Client: How can a binder cover the greasy side chains of a protein surface while also suiting the charged ones nearby? The target is a protein-disulfide reductase from Pentapetalae, possibly just one domain of it.

Target sequence: MANVEVDCDSHDLISLLSFEERDFLVRNNGDQLKISNLSGKTVGLYFSGSWCGPCCHFTPTLVEVYEELLPKGDFEVVFISSDINDESFNGYFAKMPWLAVPFTDSETQKRLKNLFKVRGIPHLVILDPNGKVLTNDGKSSAATLESCLRLEFFG

Starting minibinder: PPPPPSEEDFEIEMMLRLYELVEYFERRAQREIEEEAENEDGAAAAAALAAMTERIRSLRRRLRRIFRRNASRFRRYLRRQRRRSQ

The two are predicted to dock like this:
């Protein structure tokens, strides 16, 4: 008997990102992309908002990383907005080359924040191609940063 | 209970998350290079992947420069995290 090993802690992207009849995400030009097109990609769930100063500082850096990784074709970002109105959402999203949960779907935005225990923004959750959350796995963020700061200086 | 993270803590943790993401892509790309190199037909694919991997390494170096420019903020963050874990 062959056991197909299903990783039960994997998140299904369609279940995560859809709501009722909506099975698509949006680009900032209004284009709709089916959530199924994310299958097999590494996906960043980016929790952010235009009113958040640190978010506005961080977003250009995420854009740079996204654009450098884009030719590989297997990395996508989905913006989960905390903006309070459609105008603010659209103005901020205009700076982002990736996808978003439609602003009108506040239920999905709320559900995702609760599921991933988002206590503040900016926040980024990375799902690998199997839908599993990428974690620091015993390496604290402090340990990573300390290693980066210790690098010897070369000209 | 430990004090809640500050707004600056969220920003620093976000930068670290981004660095970890780029490291993940680098490791994955290196593994793909090694797998393609094991195929007799894979030399051209492995060469293309190696060029892509070098672009990812360059990106990681750019992120490290951001960390170094902000080193005092990040060292204060490290001290805050140590107090919280005691």

Consultant: Every structure and outcome here is a computed prediction, not a measurement. The binder meets the target with two helices. Mutated residues are always the binder's, and the partners they touch are the target's. Each variant is built on the best design so far and compared with it.

Client: Phe25, in the first helix, touches Thr42, Leu69 and Phe75; Arg55, in the second, pairs with Glu68. Do Phe25 to Trp and Arg55 to Gly tend to improve or spoil binding?

Consultant: They tend to spoil predicted binding. Trp25 adds Lys72 and Asp74, but Gly55 loses the salt bridge and may loosen its helix.

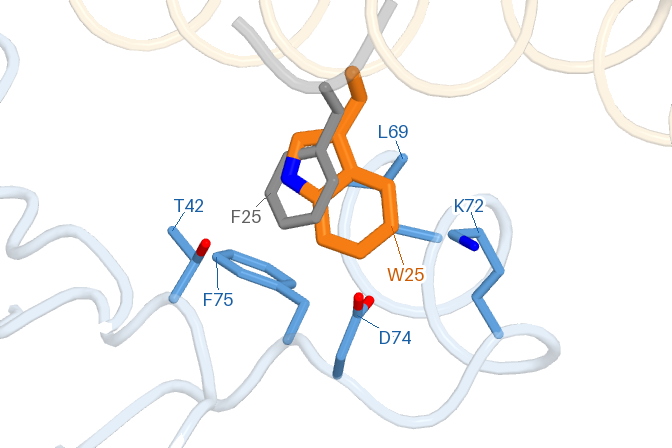
Phe25 to Trp near Thr42, Leu69 and Phe75, with the old side chain gray, the new orange and target residues blue. Only one of the repeated predictions is pictured each time, with dashes for its possible hydrogen bonds; a bond that most other predictions lack is treated as absent in the text.

Client: Leu18, in the first helix, meets Phe58 and Val65; Tyr77, in the second, meets Leu145. Does Leu18 to Ile with Tyr77 to Asp retain, exceed or fall short of the starting binding?

Consultant: It is predicted to fall short. Ile18 keeps both partners, but Asp77 leaves Leu145 and the binder shifts. A carboxylate probably suits that leucine poorly.

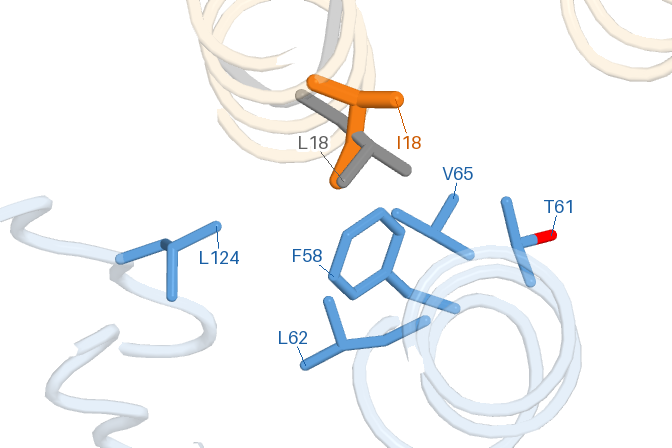
Leu18 to Ile beside target Phe58 and Val65.

Client: Met15, in the first helix, touches Phe58; Met52, in the second, touches Lys72. Do Met15 to Glu and Met52 to Ile make the binder less effective?

Consultant: No, about equally effective in the model, and neither is kept. Ile52 still meets Lys72, while Glu15 only grazes Phe58, suggesting that Met15 contributes little here.

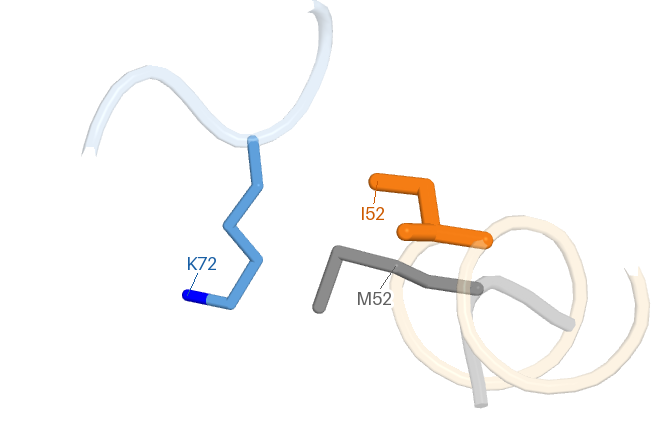
Met52 to Ile beside target Lys72.

Client: On the second helix, Leu59 contacts Val65 and Glu68, and Arg64 skims Cys148 and Leu151. Do Leu59 to Ile and Arg64 to Glu help or harm?

Consultant: Seemingly neither, by prediction, so the start stays. Ile59 loses Val65 while Glu64 settles against Cys148, possibly an even trade.

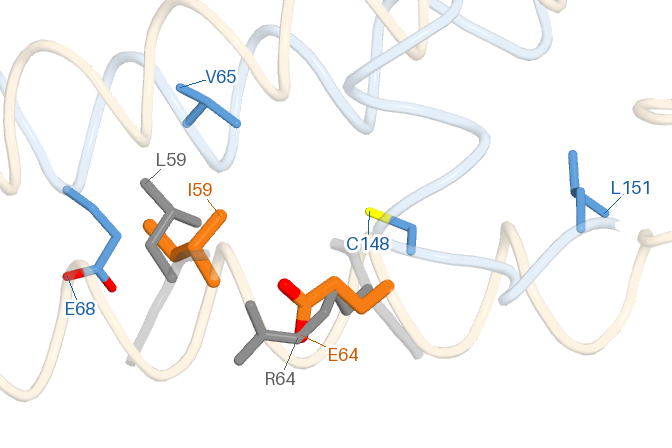
Leu59 to Ile and Arg64 to Glu with target Val65, Glu68, Cys148 and Leu151.

Client: Met15 rests on Phe58, and Leu78, in the second helix, on Ala142 and Leu145. How does Met15 to Phe with Leu78 to Phe compare?

Consultant: It exceeds the start in predicted binding, and both mutations are carried forward. Phe15 meets Phe58, and Phe78 moves to Glu146 and Leu149. The rings may bury more surface, though neither can be credited alone.

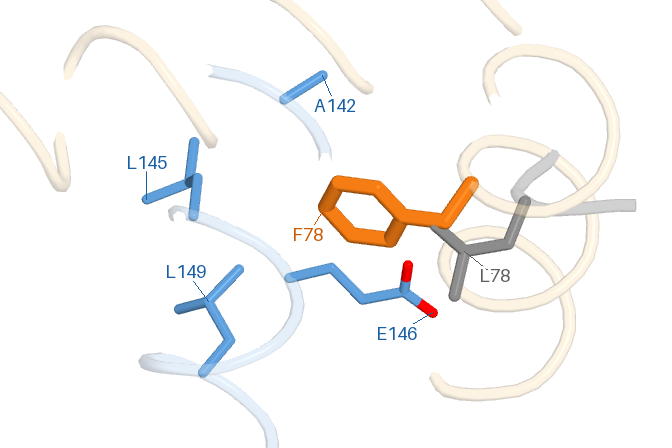
Leu78 to Phe among target Ala142, Leu145, Glu146 and Leu149.

Client: Phe15 now touches Phe58, and Arg62, in the second helix, pairs with Glu64. Do Phe15 to Asp and Arg62 to Asn render the binder less effective?

Consultant: Yes, far less, in the prediction. Neither new residue holds a contact, so losing aromatic packing and a salt bridge together is the likely cost.

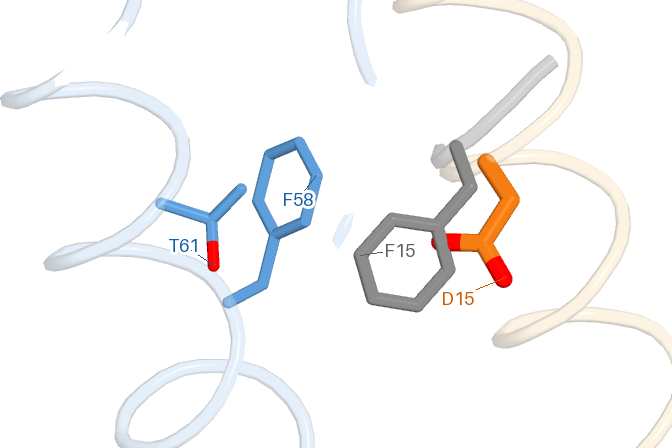
Phe15 to Asp near target Phe58 and Thr61.

Client: Leu59 lies against Val65, Glu68 and Leu69. Does Leu59 to Ile, with Phe15 to Met beside Phe58, improve or spoil things?

Consultant: It spoils modelled binding. Met15 hardly reaches Phe58, and Ile59 loses Val65. Since Ile59 is tolerated in an earlier variant, the missing ring may matter more.

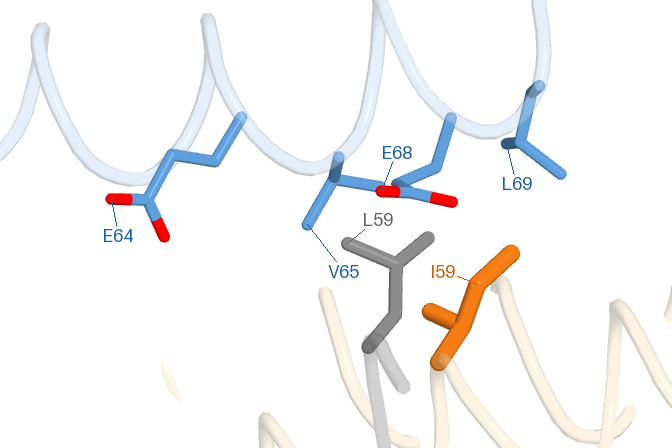
Leu59 to Ile near target Val65, Glu68 and Leu69.

Client: Glu20, in the first helix, touches Thr135 and Leu145. Does Glu20 to Tyr, with Phe15 to Leu at the Phe58 contact, retain binding?

Consultant: Computed binding falls short. Tyr20 hydrogen-bonds to the Leu134 backbone, but Leu15 only brushes Phe58, a loss that may outweigh the new bond.

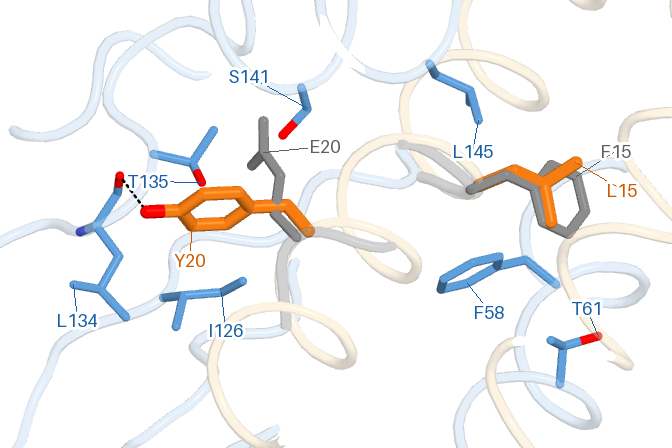
Glu20 to Tyr and Phe15 to Leu with target Phe58, Leu134 and Thr135.

Client: Leu21, in the first helix, sits against Leu69, Phe75 and Ile126; Ser85, near the chain's end, touches Lys139. Do Leu21 to Ser and Ser85 to Asp weaken the binder?

Consultant: Yes, predicted binding is far weaker. Ser21 keeps only Ile126, and Asp85 has no lasting partner. Serine is probably too small and polar for that greasy patch.

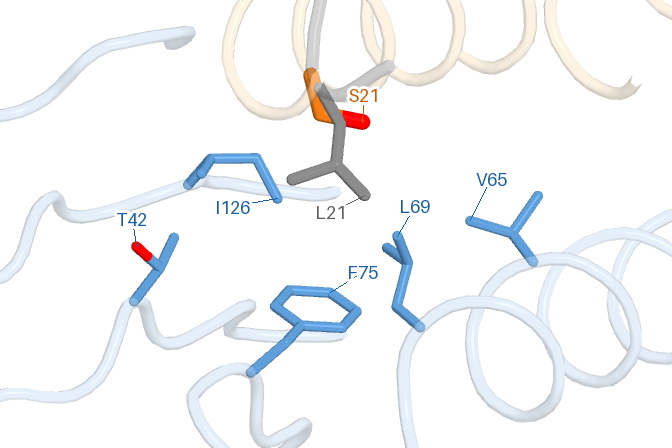
Leu21 to Ser among target Leu69, Phe75 and Ile126.

Client: Leu18 meets Phe58 and Val65, and Glu20 meets Thr135 and Leu145. Do Leu18 to Phe and Glu20 to Leu improve or spoil binding?

Consultant: They are predicted to spoil it badly. The binder cannot be placed reliably, so contacts offer no explanation.

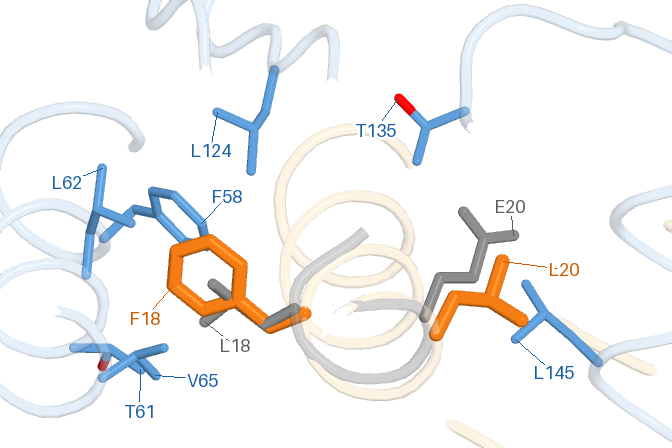
Leu18 to Phe and Glu20 to Leu with target Phe58, Val65, Thr135 and Leu145.

Client: Suppose Leu18 to Phe comes instead with Glu32 to Arg, where the first helix forms a salt bridge with Lys72. Does that match the best design so far?

Consultant: It falls far short in the model. Phe18 adds Thr61, Leu62 and Leu124, but binder Phe15 loses Phe58, and Arg32 loses the bridge. Both Phe18 variants fare badly, suggesting that the ring crowds this spot.

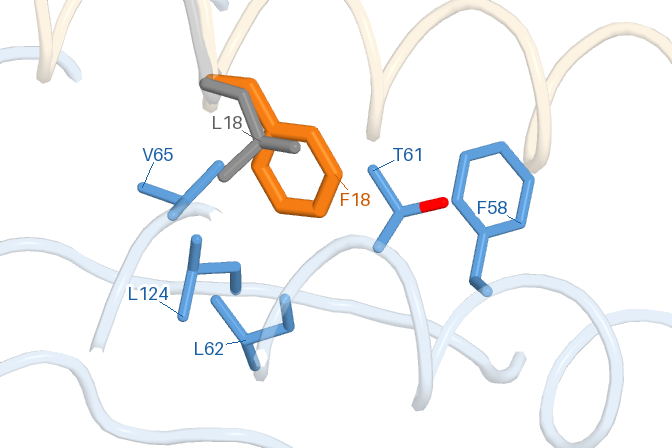
Leu18 to Phe among target Phe58, Thr61, Leu62, Val65 and Leu124.

Client: Tyr19, in the first helix, covers Leu145 and Leu149, and Arg55 touches Pro71. Do Tyr19 to Leu and Arg55 to Tyr make binding less effective?

Consultant: Yes, by prediction. Leu19 meets Ser141 instead, and Tyr55 meets Lys72. Giving up tyrosine's contact with two leucines may be the cost.

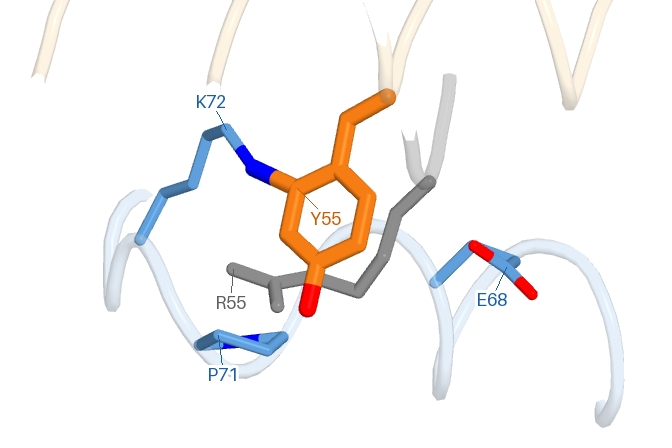
Arg55 to Tyr near target Glu68, Pro71 and Lys72.

Client: Leu21 and Phe25 share the partners Leu69 and Phe75. Do Leu21 to Asn and Phe25 to Lys help or harm?

Consultant: They greatly harm expected binding, and no trustworthy arrangement emerges. Burying polar groups against that hydrophobic patch is probably costly.

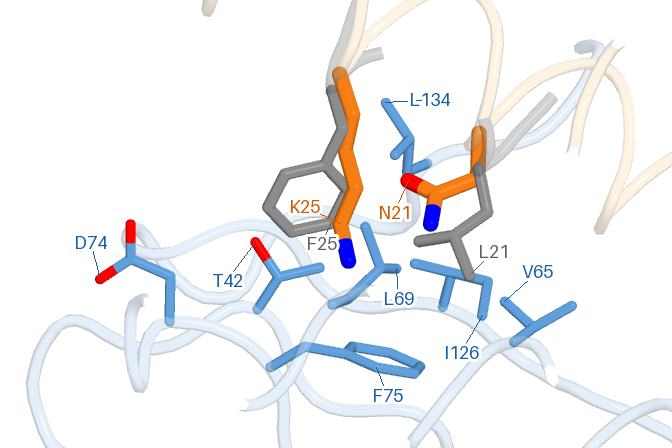
Leu21 to Asn and Phe25 to Lys, laid onto the earlier pose, near target Leu69, Phe75 and Ile126.

Client: Met14, in the first helix, touches Tyr46, Phe58, Pro122, His123 and Leu124; Phe25 touches Thr42, Leu69 and Phe75. Where does Met14 to Ala with Phe25 to Tyr stand?

Consultant: Its predicted binding exceeds that of the best design so far, and both mutations are kept. Tyr25 preserves the ring's contacts and hydrogen-bonds to Thr42 and to Asp74's side chain and backbone. Ala14 keeps only Phe58 and Pro122, while binder Leu18 gains Leu62 and Leu124. The hydroxyl may anchor the ring, and alanine may allow closer seating, but their shares cannot be separated.

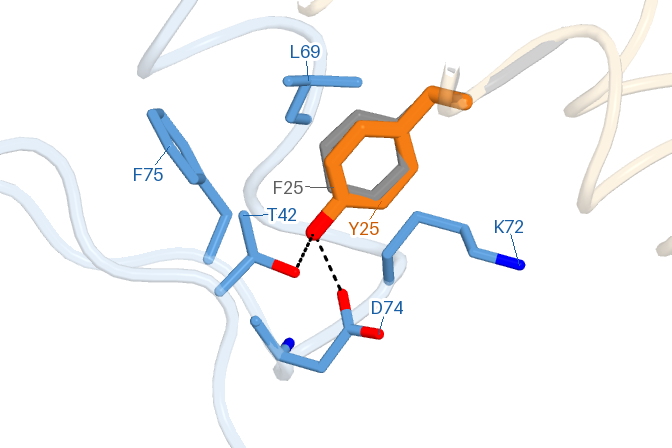
Phe25 to Tyr with target Thr42, Leu69, Asp74 and Phe75.

Client: Glu11, in the first helix, touches Pro54 and Pro122, and Leu21 touches Phe75 and Ile126. Do Glu11 to Thr and Leu21 to Ser leave the binder less effective?

Consultant: Yes, far less in the model, with no dependable placement. Ser21 again accompanies a large drop, which points to lost hydrophobic packing, though Thr11 may contribute.

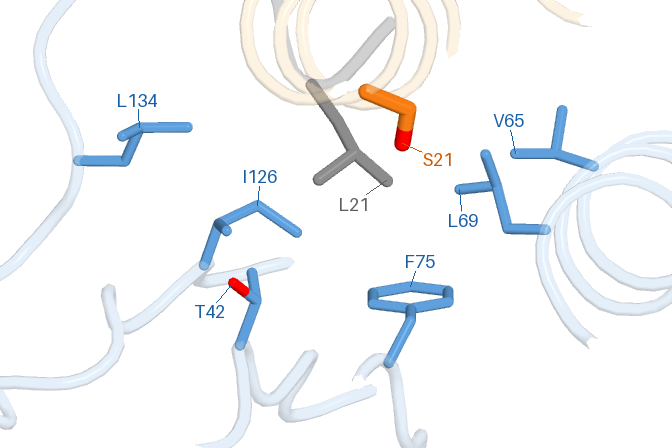
Leu21 to Ser, laid onto the earlier pose, near target Phe75 and Ile126.

Client: Phe10, in the first helix, lies on the target loop at Arg119 and Gly120; Ser85 now has no stable partner. Do Phe10 to Arg and Ser85 to Arg improve or spoil binding?

Consultant: They seem to do neither in the prediction, and are not kept. Arg10 touches Gly120 and hydrogen-bonds to the Ile121 backbone, perhaps making up for the ring. Arg85 stays free.

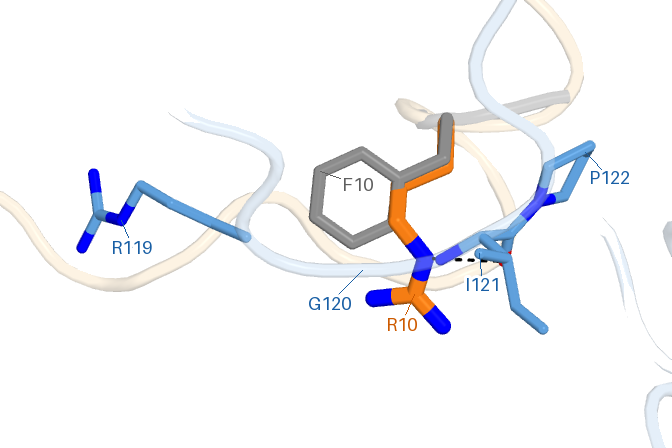
Phe10 to Arg beside target Arg119, Gly120 and Ile121.

Client: Arg28, in the first helix, pairs with Asp74 close to Lys72, and Met52 touches Leu69 and Lys72. Does Arg28 to Lys with Met52 to Arg retain binding?

Consultant: It roughly retains computed binding, without being adopted. Lys28 keeps the salt bridge, which probably needs only a positive charge. Arg52 touches Lys72 despite their like charges.

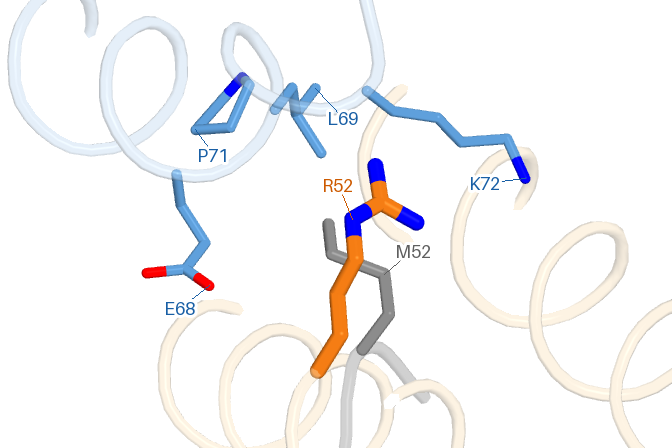
Met52 to Arg near target Leu69 and Lys72.

Client: Phe15 contacts Phe58 and Thr61, and Arg64 contacts Cys148. Do Phe15 to Met and Arg64 to Glu render the binder less effective?

Consultant: No, about equally effective by prediction, so the design stays unchanged. Both keep those partners. Methionine reaches Phe58 in this setting, which may explain why losing the ring is now tolerated.

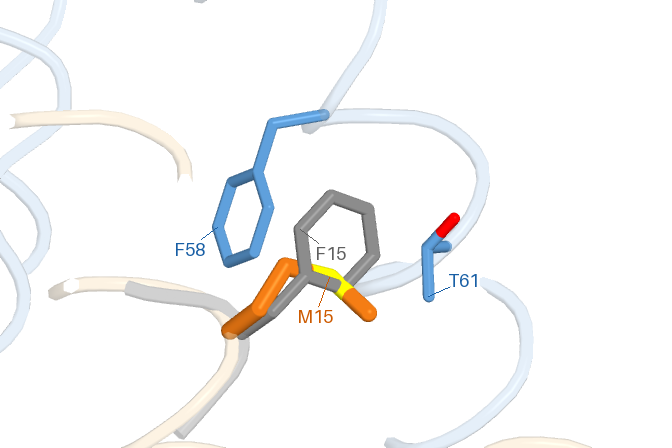
Phe15 to Met beside target Phe58 and Thr61.

Client: Which design is best overall?

Consultant: The one carrying Met14 to Ala, Met15 to Phe, Phe25 to Tyr and Leu78 to Phe. Its predicted binding is far better than the start's, and its interface is modelled with confidence.

Its sequence: PPPPPSEEDFEIEAFLRLYELVEYYERRAQREIEEEAENEDGAAAAAALAAMTERIRSLRRRLRRIFRRNASRFRRYFRRQRRRSQ

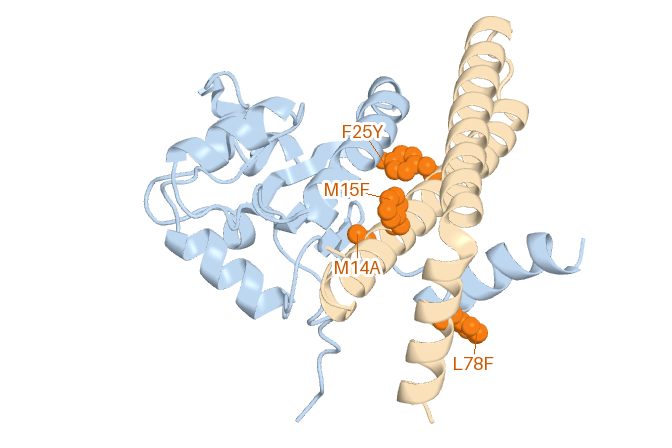
The whole final complex, with the target pale blue, the binder pale orange and side chains that differ from the start as orange spheres.

Client: What does this target want from a binder?

Consultant: The predictions favor a hydrophobic face on the first helix: Leu18 against target Phe58, Val65 and Leu124, and Leu21 against Phe75 and Ile126. Binder Tyr25 adds a ring that also hydrogen-bonds to Thr42 and Asp74. They favor Phe15 beside target Phe58, though methionine can serve in the later design. Small Ala14 and aromatic Phe78 belong to the favored combination, with their separate worth unknown. Around this core, binder Arg28, Arg55, Arg62 and Arg68 meet the target's acidic residues, and binder Glu32 pairs with Lys72.

Because the mutations come in pairs, the cautions are inferences. Binder positions 10, 52 and 64 appear tolerant. The predictions argue most strongly against a polar residue at 21, a bulky ring at 18, and giving up the packing at 15 together with the salt bridge at 62.